User: The target is Sjogrens syndrome scleroderma autoantigen 1 from Euryarchaeota, possibly just one domain of it.

Target sequence: MEEEEEINRMVRVLLSGGKMLSKRCEKCGAPMFELKGKELCVACHGRERSGLEVVSDKLLSKAIEISEKIEGEEDPKKLITDLEVLKEILELIKHLREMGVR

Starting minibinder: NEIERILELIEEELEKLEELAEEADEEDRKEILAQIQRIKEMRELAKKMPPKHRKMAYKIVLQLAKELARLFRRMIRRKKKQNQ

Predicted structure:
Amino acid sequence: MEEEEEINRMVRVLLSGGKMLSKRCEKCGAPMFELKGKELCVACHGRERSGLEVVSDKLLSKAIEISEKIEGEEDPKKLITDLEVLKEILELIKHLREMGVR
Amino acid sequence: NEIERILELIEEELEKLEELAEEADEEDRKEILAQIQRIKEMRELAKKMPPKHRKMAYKIVLQLAKELARLFRRMIRRKKKQNQ
Repeated sequence: MEEEEEINRMVRVLLSGGKMLSKRCEKCGAPMFELKGKELCVACHGRERSGLEVVSDKLLSKAIEISEKIEGEEDPKKLITDLEVLKEILELIKHLREMGVR
Repeated sequence: NEIERILELIEEELEKLEELAEEADEEDRKEILAQIQRIKEMRELAKKMPPKHRKMAYKIVLQLAKELARLFRRMIRRKKKQNQ
């Protein structure tokens, strides 16, 4: 299943005009590819992205939970604390999205 | 064995691409023939890979050949429709 997803990513690179190289990734040994003048390991990129997507989902779930707490909170001190935590979580999610993580 | 089966499937897709090249106009035929050659070159690269990665490399070649056959078949059918 994970191998099939990696193969599909590699094929999409090839269909986009990329090229499979005789060179292999120093980290994982998978074939390297060239796209738009850059060499890349599609396998490493895909695995890193999948892991970050899991983290992003967990961060979003926590943000929703905190947002629900804030809605019912009337203590100003607790409210400020929860807002600061929410802000940090949203900034992390923003950074992940700027990296191309959903 | 599984690698031998994958190689047979690659040959089948290459045969489909060759048939599509015969059906295509001159411009598209040149592109299809170039992709056939590209697939053959990638097959040779895969053959030279260490055993751990060789099967995956052949799977990449097979999947590429399948997608190209699919894309060129659609393109040829679309052009025939436009000429009606």

Where does the binder sit?

Model: Its second and third helices and the loop between them cover a largely hydrophobic site. The target presents Ile7, Met10, Val11, Leu14 and Leu15 on a helical face, with acidic Glu3 and Glu6 at one end, while its loops add Gly18, Met20, Ser22, Arg24, Gly29 and Pro31. All structures and outcomes here are computed predictions, untested by experiment.

User: What happens with tyrosine in place of the binder's Arg38 and glutamate in place of its Lys59?

Model: Predicted binding is much weaker. Arg38, on the second helix, hydrogen-bonds to the backbone of target Leu14 and Gly18, while Lys59, on the third, forms a salt bridge with target Glu3. The variant has no reliable placement. Losing the arginine or putting like charges together could each be responsible.

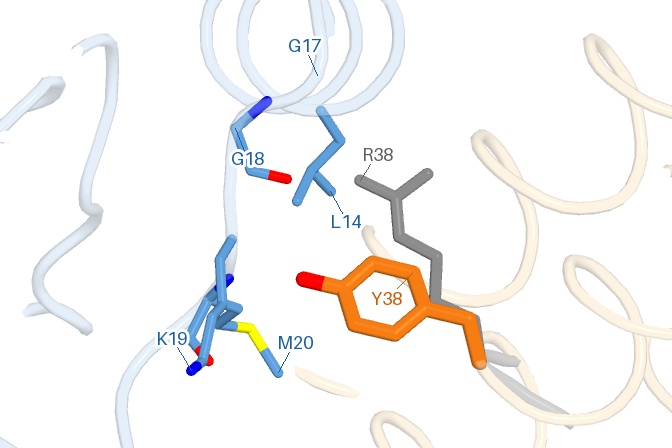
Tyrosine (orange) in place of Arg38 (gray), overlaid on the earlier pose near target Leu14 and Gly18 (blue). Throughout, dashed lines are the polar contacts of just the one model drawn; a bond that most other predictions lack is treated as absent in the text.

User: And phenylalanine in place of Met56?

Model: The calculation favors it, making this the parent for further rounds. On the third helix, Met56 rests against target Ile7, whereas Phe56 also reaches Glu3, Met10 and Pro31. The broad ring probably fills this patch better, outweighing a lost contact between binder Met49 and target Met20.

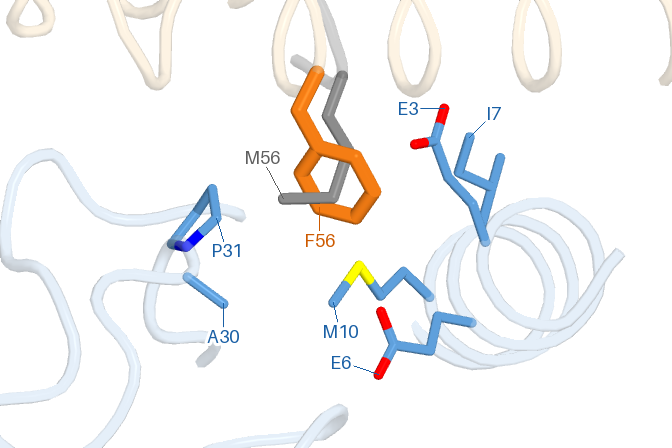
Phenylalanine in place of Met56, near target Glu3, Ile7, Met10 and Pro31.

User: What about glutamine in place of Arg38, methionine in place of Phe56 and methionine in place of Leu71?

Model: This is expected to be a far weaker binder, and its pose is uncertain. It gives up the useful ring and shortens the side chain that reaches the target backbone. Leu71 only grazes target Leu15, so its replacement may matter less.

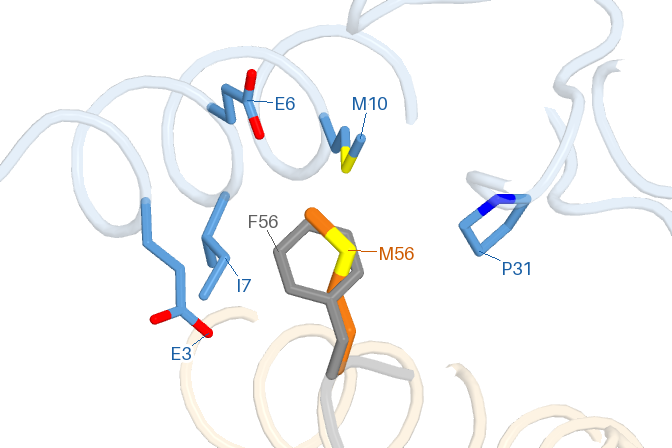
Methionine in place of Phe56, near target Ile7, Met10 and Pro31.

User: Glycine in place of Glu22, with phenylalanine in place of Leu64?

Model: The modelled interaction gets stronger, and both replacements enter the parent. Phe64 meets target Val11, Leu14 and Leu15 just as leucine does, perhaps covering them more fully. Binder position 22, on the first helix, has no steady contact either way, though its contribution cannot be separated. Arg38 stops packing against target Leu14 but keeps its hydrogen bonds.

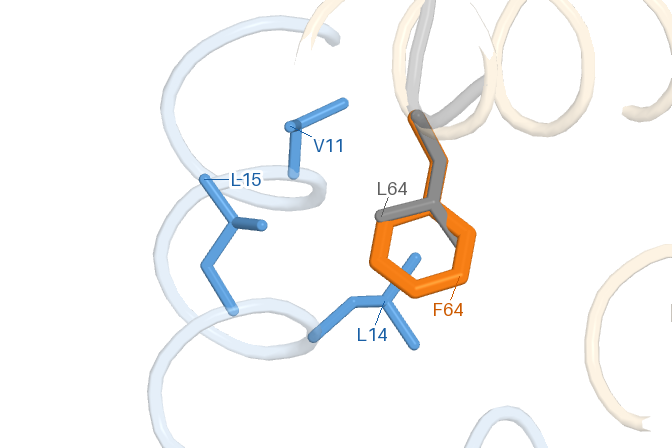
Phenylalanine in place of Leu64, near target Val11, Leu14 and Leu15.

User: How about isoleucine in place of Arg38, and tyrosine in place of both Leu45 and Glu67?

Model: The set is strongly disfavored, with no dependable pose. Isoleucine's side chain cannot supply arginine's hydrogen bonds. Tyrosines might also crowd the places where Leu45 meets target Met20 and Ser22, and Glu67 meets target Val11 and Leu15.

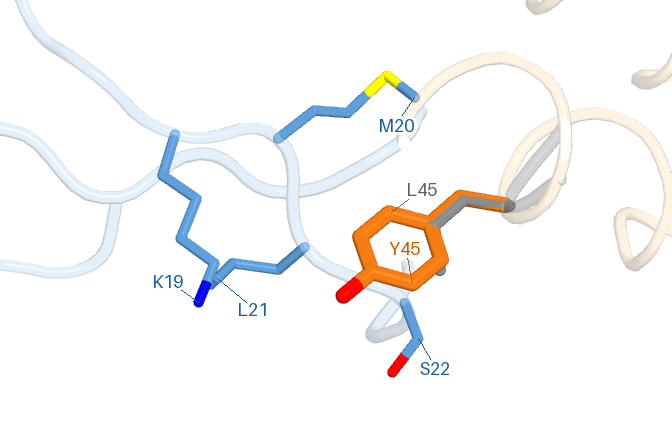
Tyrosine in place of Leu45, overlaid on the parent's pose near target Met20 and Ser22.

User: Leucine in place of both Met49 and Phe56, plus threonine in place of Ile60?

Model: Together they are predicted to be very damaging. Leu49 still touches target Arg24 and Pro31, and Thr60 still touches target Met10, but Leu56 keeps only Ile7 of the ring's target partners. The binder shifts, and Phe64 loses target Val11. Reduced hydrophobic coverage is a likely cause.

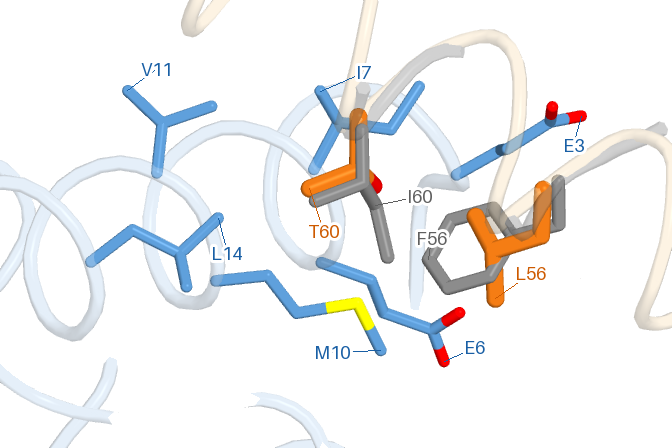
Leucine in place of Phe56 and threonine in place of Ile60, near target Ile7 and Met10, with the parent overlaid on the new pose.

User: What of tyrosine in place of Phe56 and arginine in place of Ile60?

Model: Predicted binding is far weaker, and no clear arrangement emerges. Tyrosine preserves the ring, while arginine brings a long, charged side chain to where Ile60 lies against target Met10. Burying charge is costly, so arginine seems the likelier problem.

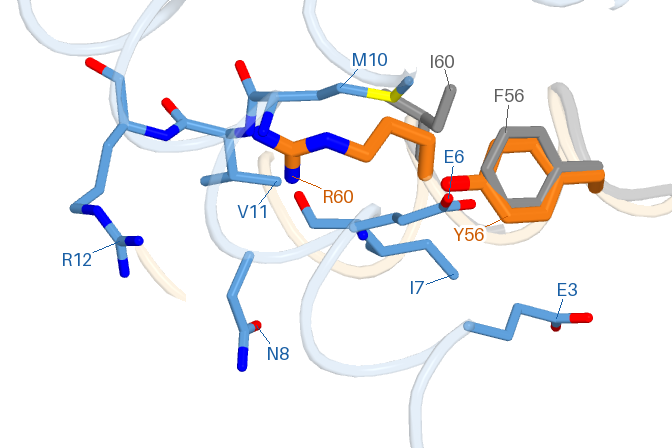
Tyrosine in place of Phe56 and arginine in place of Ile60, overlaid on the parent's pose near target Ile7 and Met10.

User: Valine in place of Leu45, histidine in place of Phe64 and asparagine in place of Leu68?

Model: The modelled interaction gets weaker. Val45 and His64 keep their predecessors' partners, but Asn68 scarcely reaches target Leu15, which Leu68 leans on. Arg38 also loses its hydrogen bond to target Leu14, although Ile60 gains target Met20. Polar side chains probably suit this leucine-rich surface poorly.

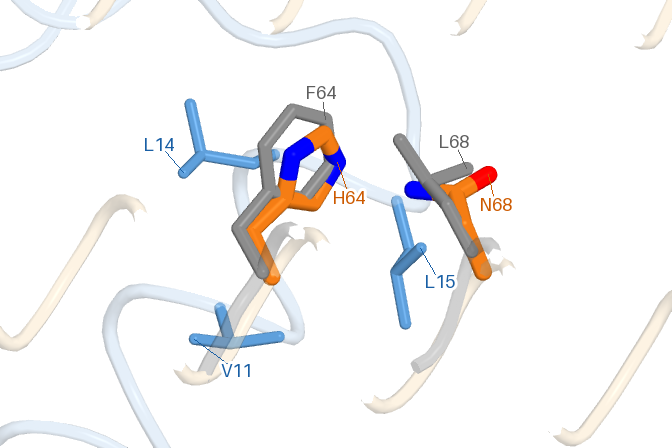
Histidine in place of Phe64 and asparagine in place of Leu68, near target Val11, Leu14 and Leu15.

User: And a round with lysine in place of Phe56 and alanine in place of Glu67?

Model: It is heavily disfavored by the calculation. Lys56 forms a salt bridge with target Glu6 but loses the ring's packing. Binder positions 63 and 67 both lose target Val11, while Ile60 gains target Ile7. The new charge pair apparently cannot repay the lost packing.

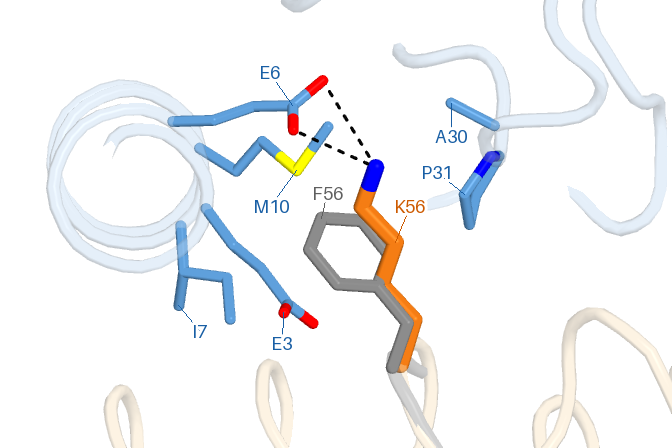
Lysine in place of Phe56, near target Glu6, Ile7 and Met10.

User: Glutamine in place of His53, valine in place of Ile60 and isoleucine in place of Leu68?

Model: Predicted binding is about the same, so the parent stays. His53 rests on target Gly29, whereas Gln53 only brushes it and Arg24. Val60 keeps target Met10 and adds Ile7, and Ile68 keeps target Leu15. Similar hydrophobic side chains seem acceptable at these two positions.

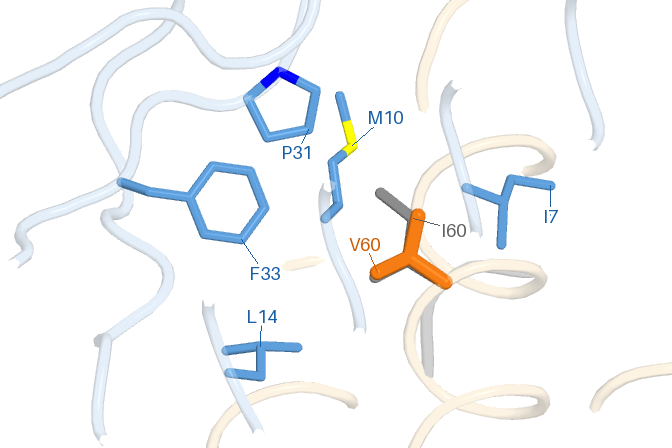
Valine in place of Ile60, near target Ile7 and Met10.

User: What does tyrosine in place of Phe56 do alone?

Model: It is predicted to be tolerated, with no clear gain, and the parent keeps phenylalanine. Tyr56 retains the ring's contacts and hydrogen-bonds to target Glu6, while Ile60 gains target Ile7 and Leu71 gains target Leu15. Extra contacts evidently need not help. The result also points to Arg60 as the trouble in the earlier pairing.

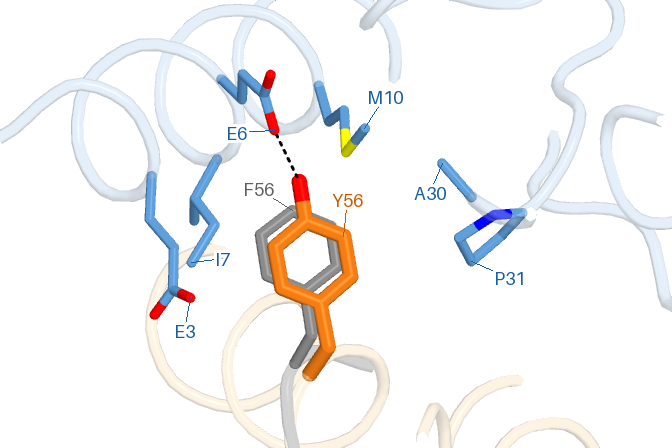
Tyrosine in place of Phe56, near target Glu6, Ile7, Met10 and Pro31.

User: Serine in place of Asn1, glutamine in place of Met49 and valine in place of Ala57?

Model: This is expected to be a stronger binder and becomes the parent. In the binder's loop, Gln49 trades packing against target Arg24 and Pro31 for a hydrogen bond to that arginine, which His53 now touches too. Val57 reaches target Met20, where alanine has no steady contact. Either change could explain the gain, while position 1 has no steady partner before or after.

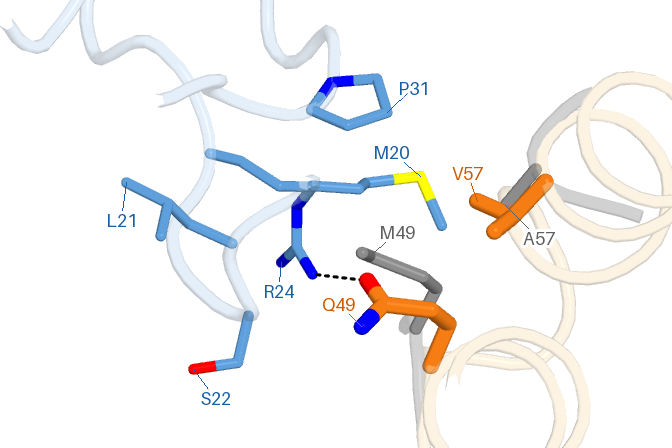
Glutamine in place of Met49 and valine in place of Ala57, near target Met20 and Arg24.

User: How about alanine in place of Phe56, and tyrosine in place of both Ile60 and Phe64?

Model: The calculation strongly disfavors them and gives no trustworthy pose. Alanine removes the ring, Tyr60 may be too bulky for isoleucine's seat among target Ile7, Met10 and Met20, and Tyr64 brings a hydroxyl to a nonpolar patch.

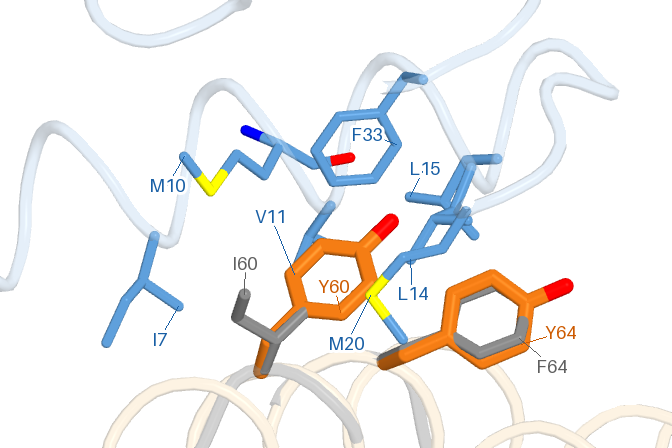
Tyrosine in place of Ile60 and Phe64, overlaid on the parent's pose near target Met10, Leu14 and Met20.

User: Glutamine in place of Arg38, valine in place of Ile39 and proline in place of His53?

Model: The modelled interaction gets much weaker. Gln38 keeps the hydrogen bond to target Gly18 but loses that to Leu14. Position 39 still has no steady contact, Pro53 retains target Arg24, and Glu67 gains target Leu15. These modest changes hardly explain so large a drop; proline may disturb the start of the third helix.

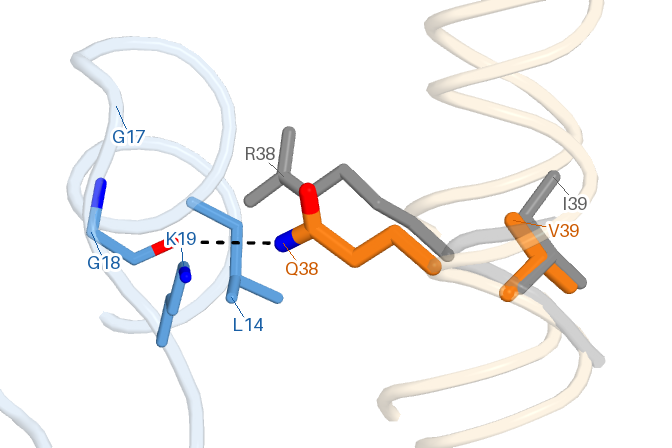
Glutamine in place of Arg38 and valine in place of Ile39, near target Leu14 and Gly18.

User: Methionine in place of Glu31, proline in place of His53 and threonine in place of Val61?

Model: Predicted binding is again much weaker, with the placement unresolved. Of the original residues, only His53 steadily touches the target, at Arg24. Proline is a recurring suspect, though polar threonine could also unsettle the binder's own packing.

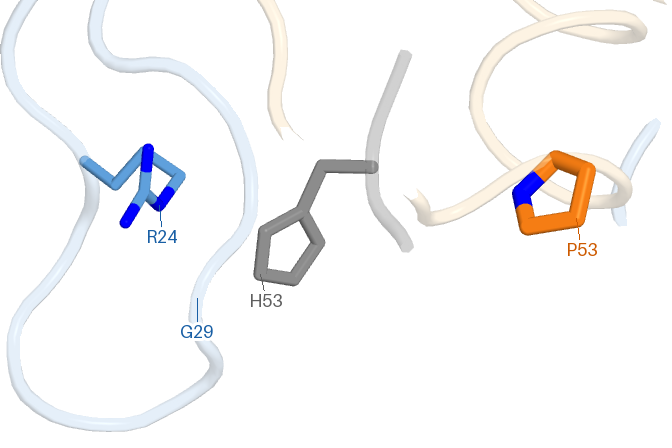
Proline in place of His53, overlaid on the parent's pose near target Arg24 and Gly29.

User: And threonine in place of Glu67, with phenylalanine in place of both Leu68 and Leu71?

Model: These are predicted to be highly damaging. In the parent, Glu67 touches target Val11, Leu68 rests on target Leu15, and Leu71 skims it. Without a credible pose the cause is unclear, but two rings may crowd this edge, and threonine suits helices poorly.

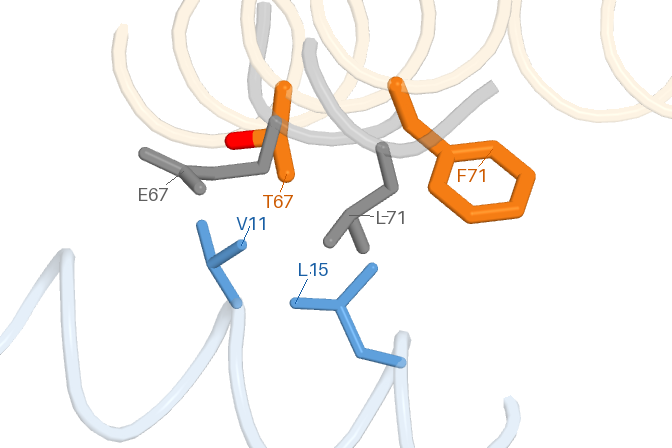
Threonine in place of Glu67 and phenylalanine in place of Leu71, near target Val11 and Leu15.

User: Which design comes out best?

Model: The one carrying Ser1, Gly22, Gln49, Phe56, Val57 and Phe64. Its interface is confidently modelled, and its predicted binding is far stronger than the starting design's.

Final sequence: SEIERILELIEEELEKLEELAGEADEEDRKEILAQIQRIKEMRELAKKQPPKHRKFVYKIVLQFAKELARLFRRMIRRKKKQNQ

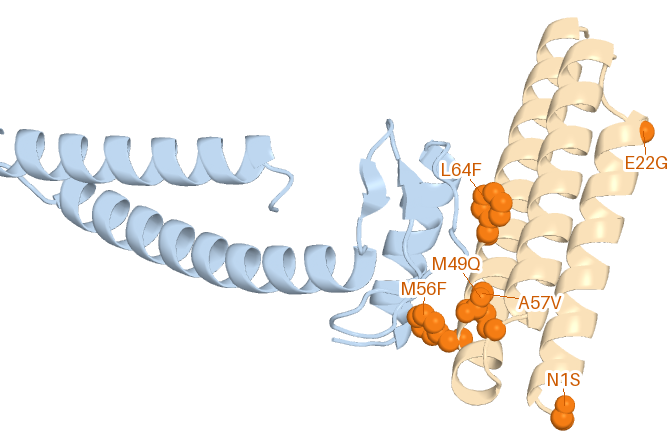
The final complex, with the target pale blue, the binder pale orange and side chains that differ from the start as orange spheres.

User: What does this target want from a binder?

Model: The predictions favor a hydrophobic face on the binder's third helix. The clearest preference is an aromatic ring at 56, phenylalanine or tyrosine, against target Ile7, Met10 and Pro31. Combined replacements suggest isoleucine or valine at 60, valine at 57 against target Met20, phenylalanine at 64 over target Val11, Leu14 and Leu15, and leucine or isoleucine at 68. Binder Met42 and Leu45 add packing around target Met20.

At the rim, the favored design has Arg38 bonding to the target backbone, Gln49 to target Arg24, and Lys59 pairing with target Glu3. The predictions argue against losing the ring at 56 and, less certainly because these changes never come alone, against replacing Arg38, charge or bulk at 60, polar residues at 64 and 68, rings at 68 and 71, and proline at 53.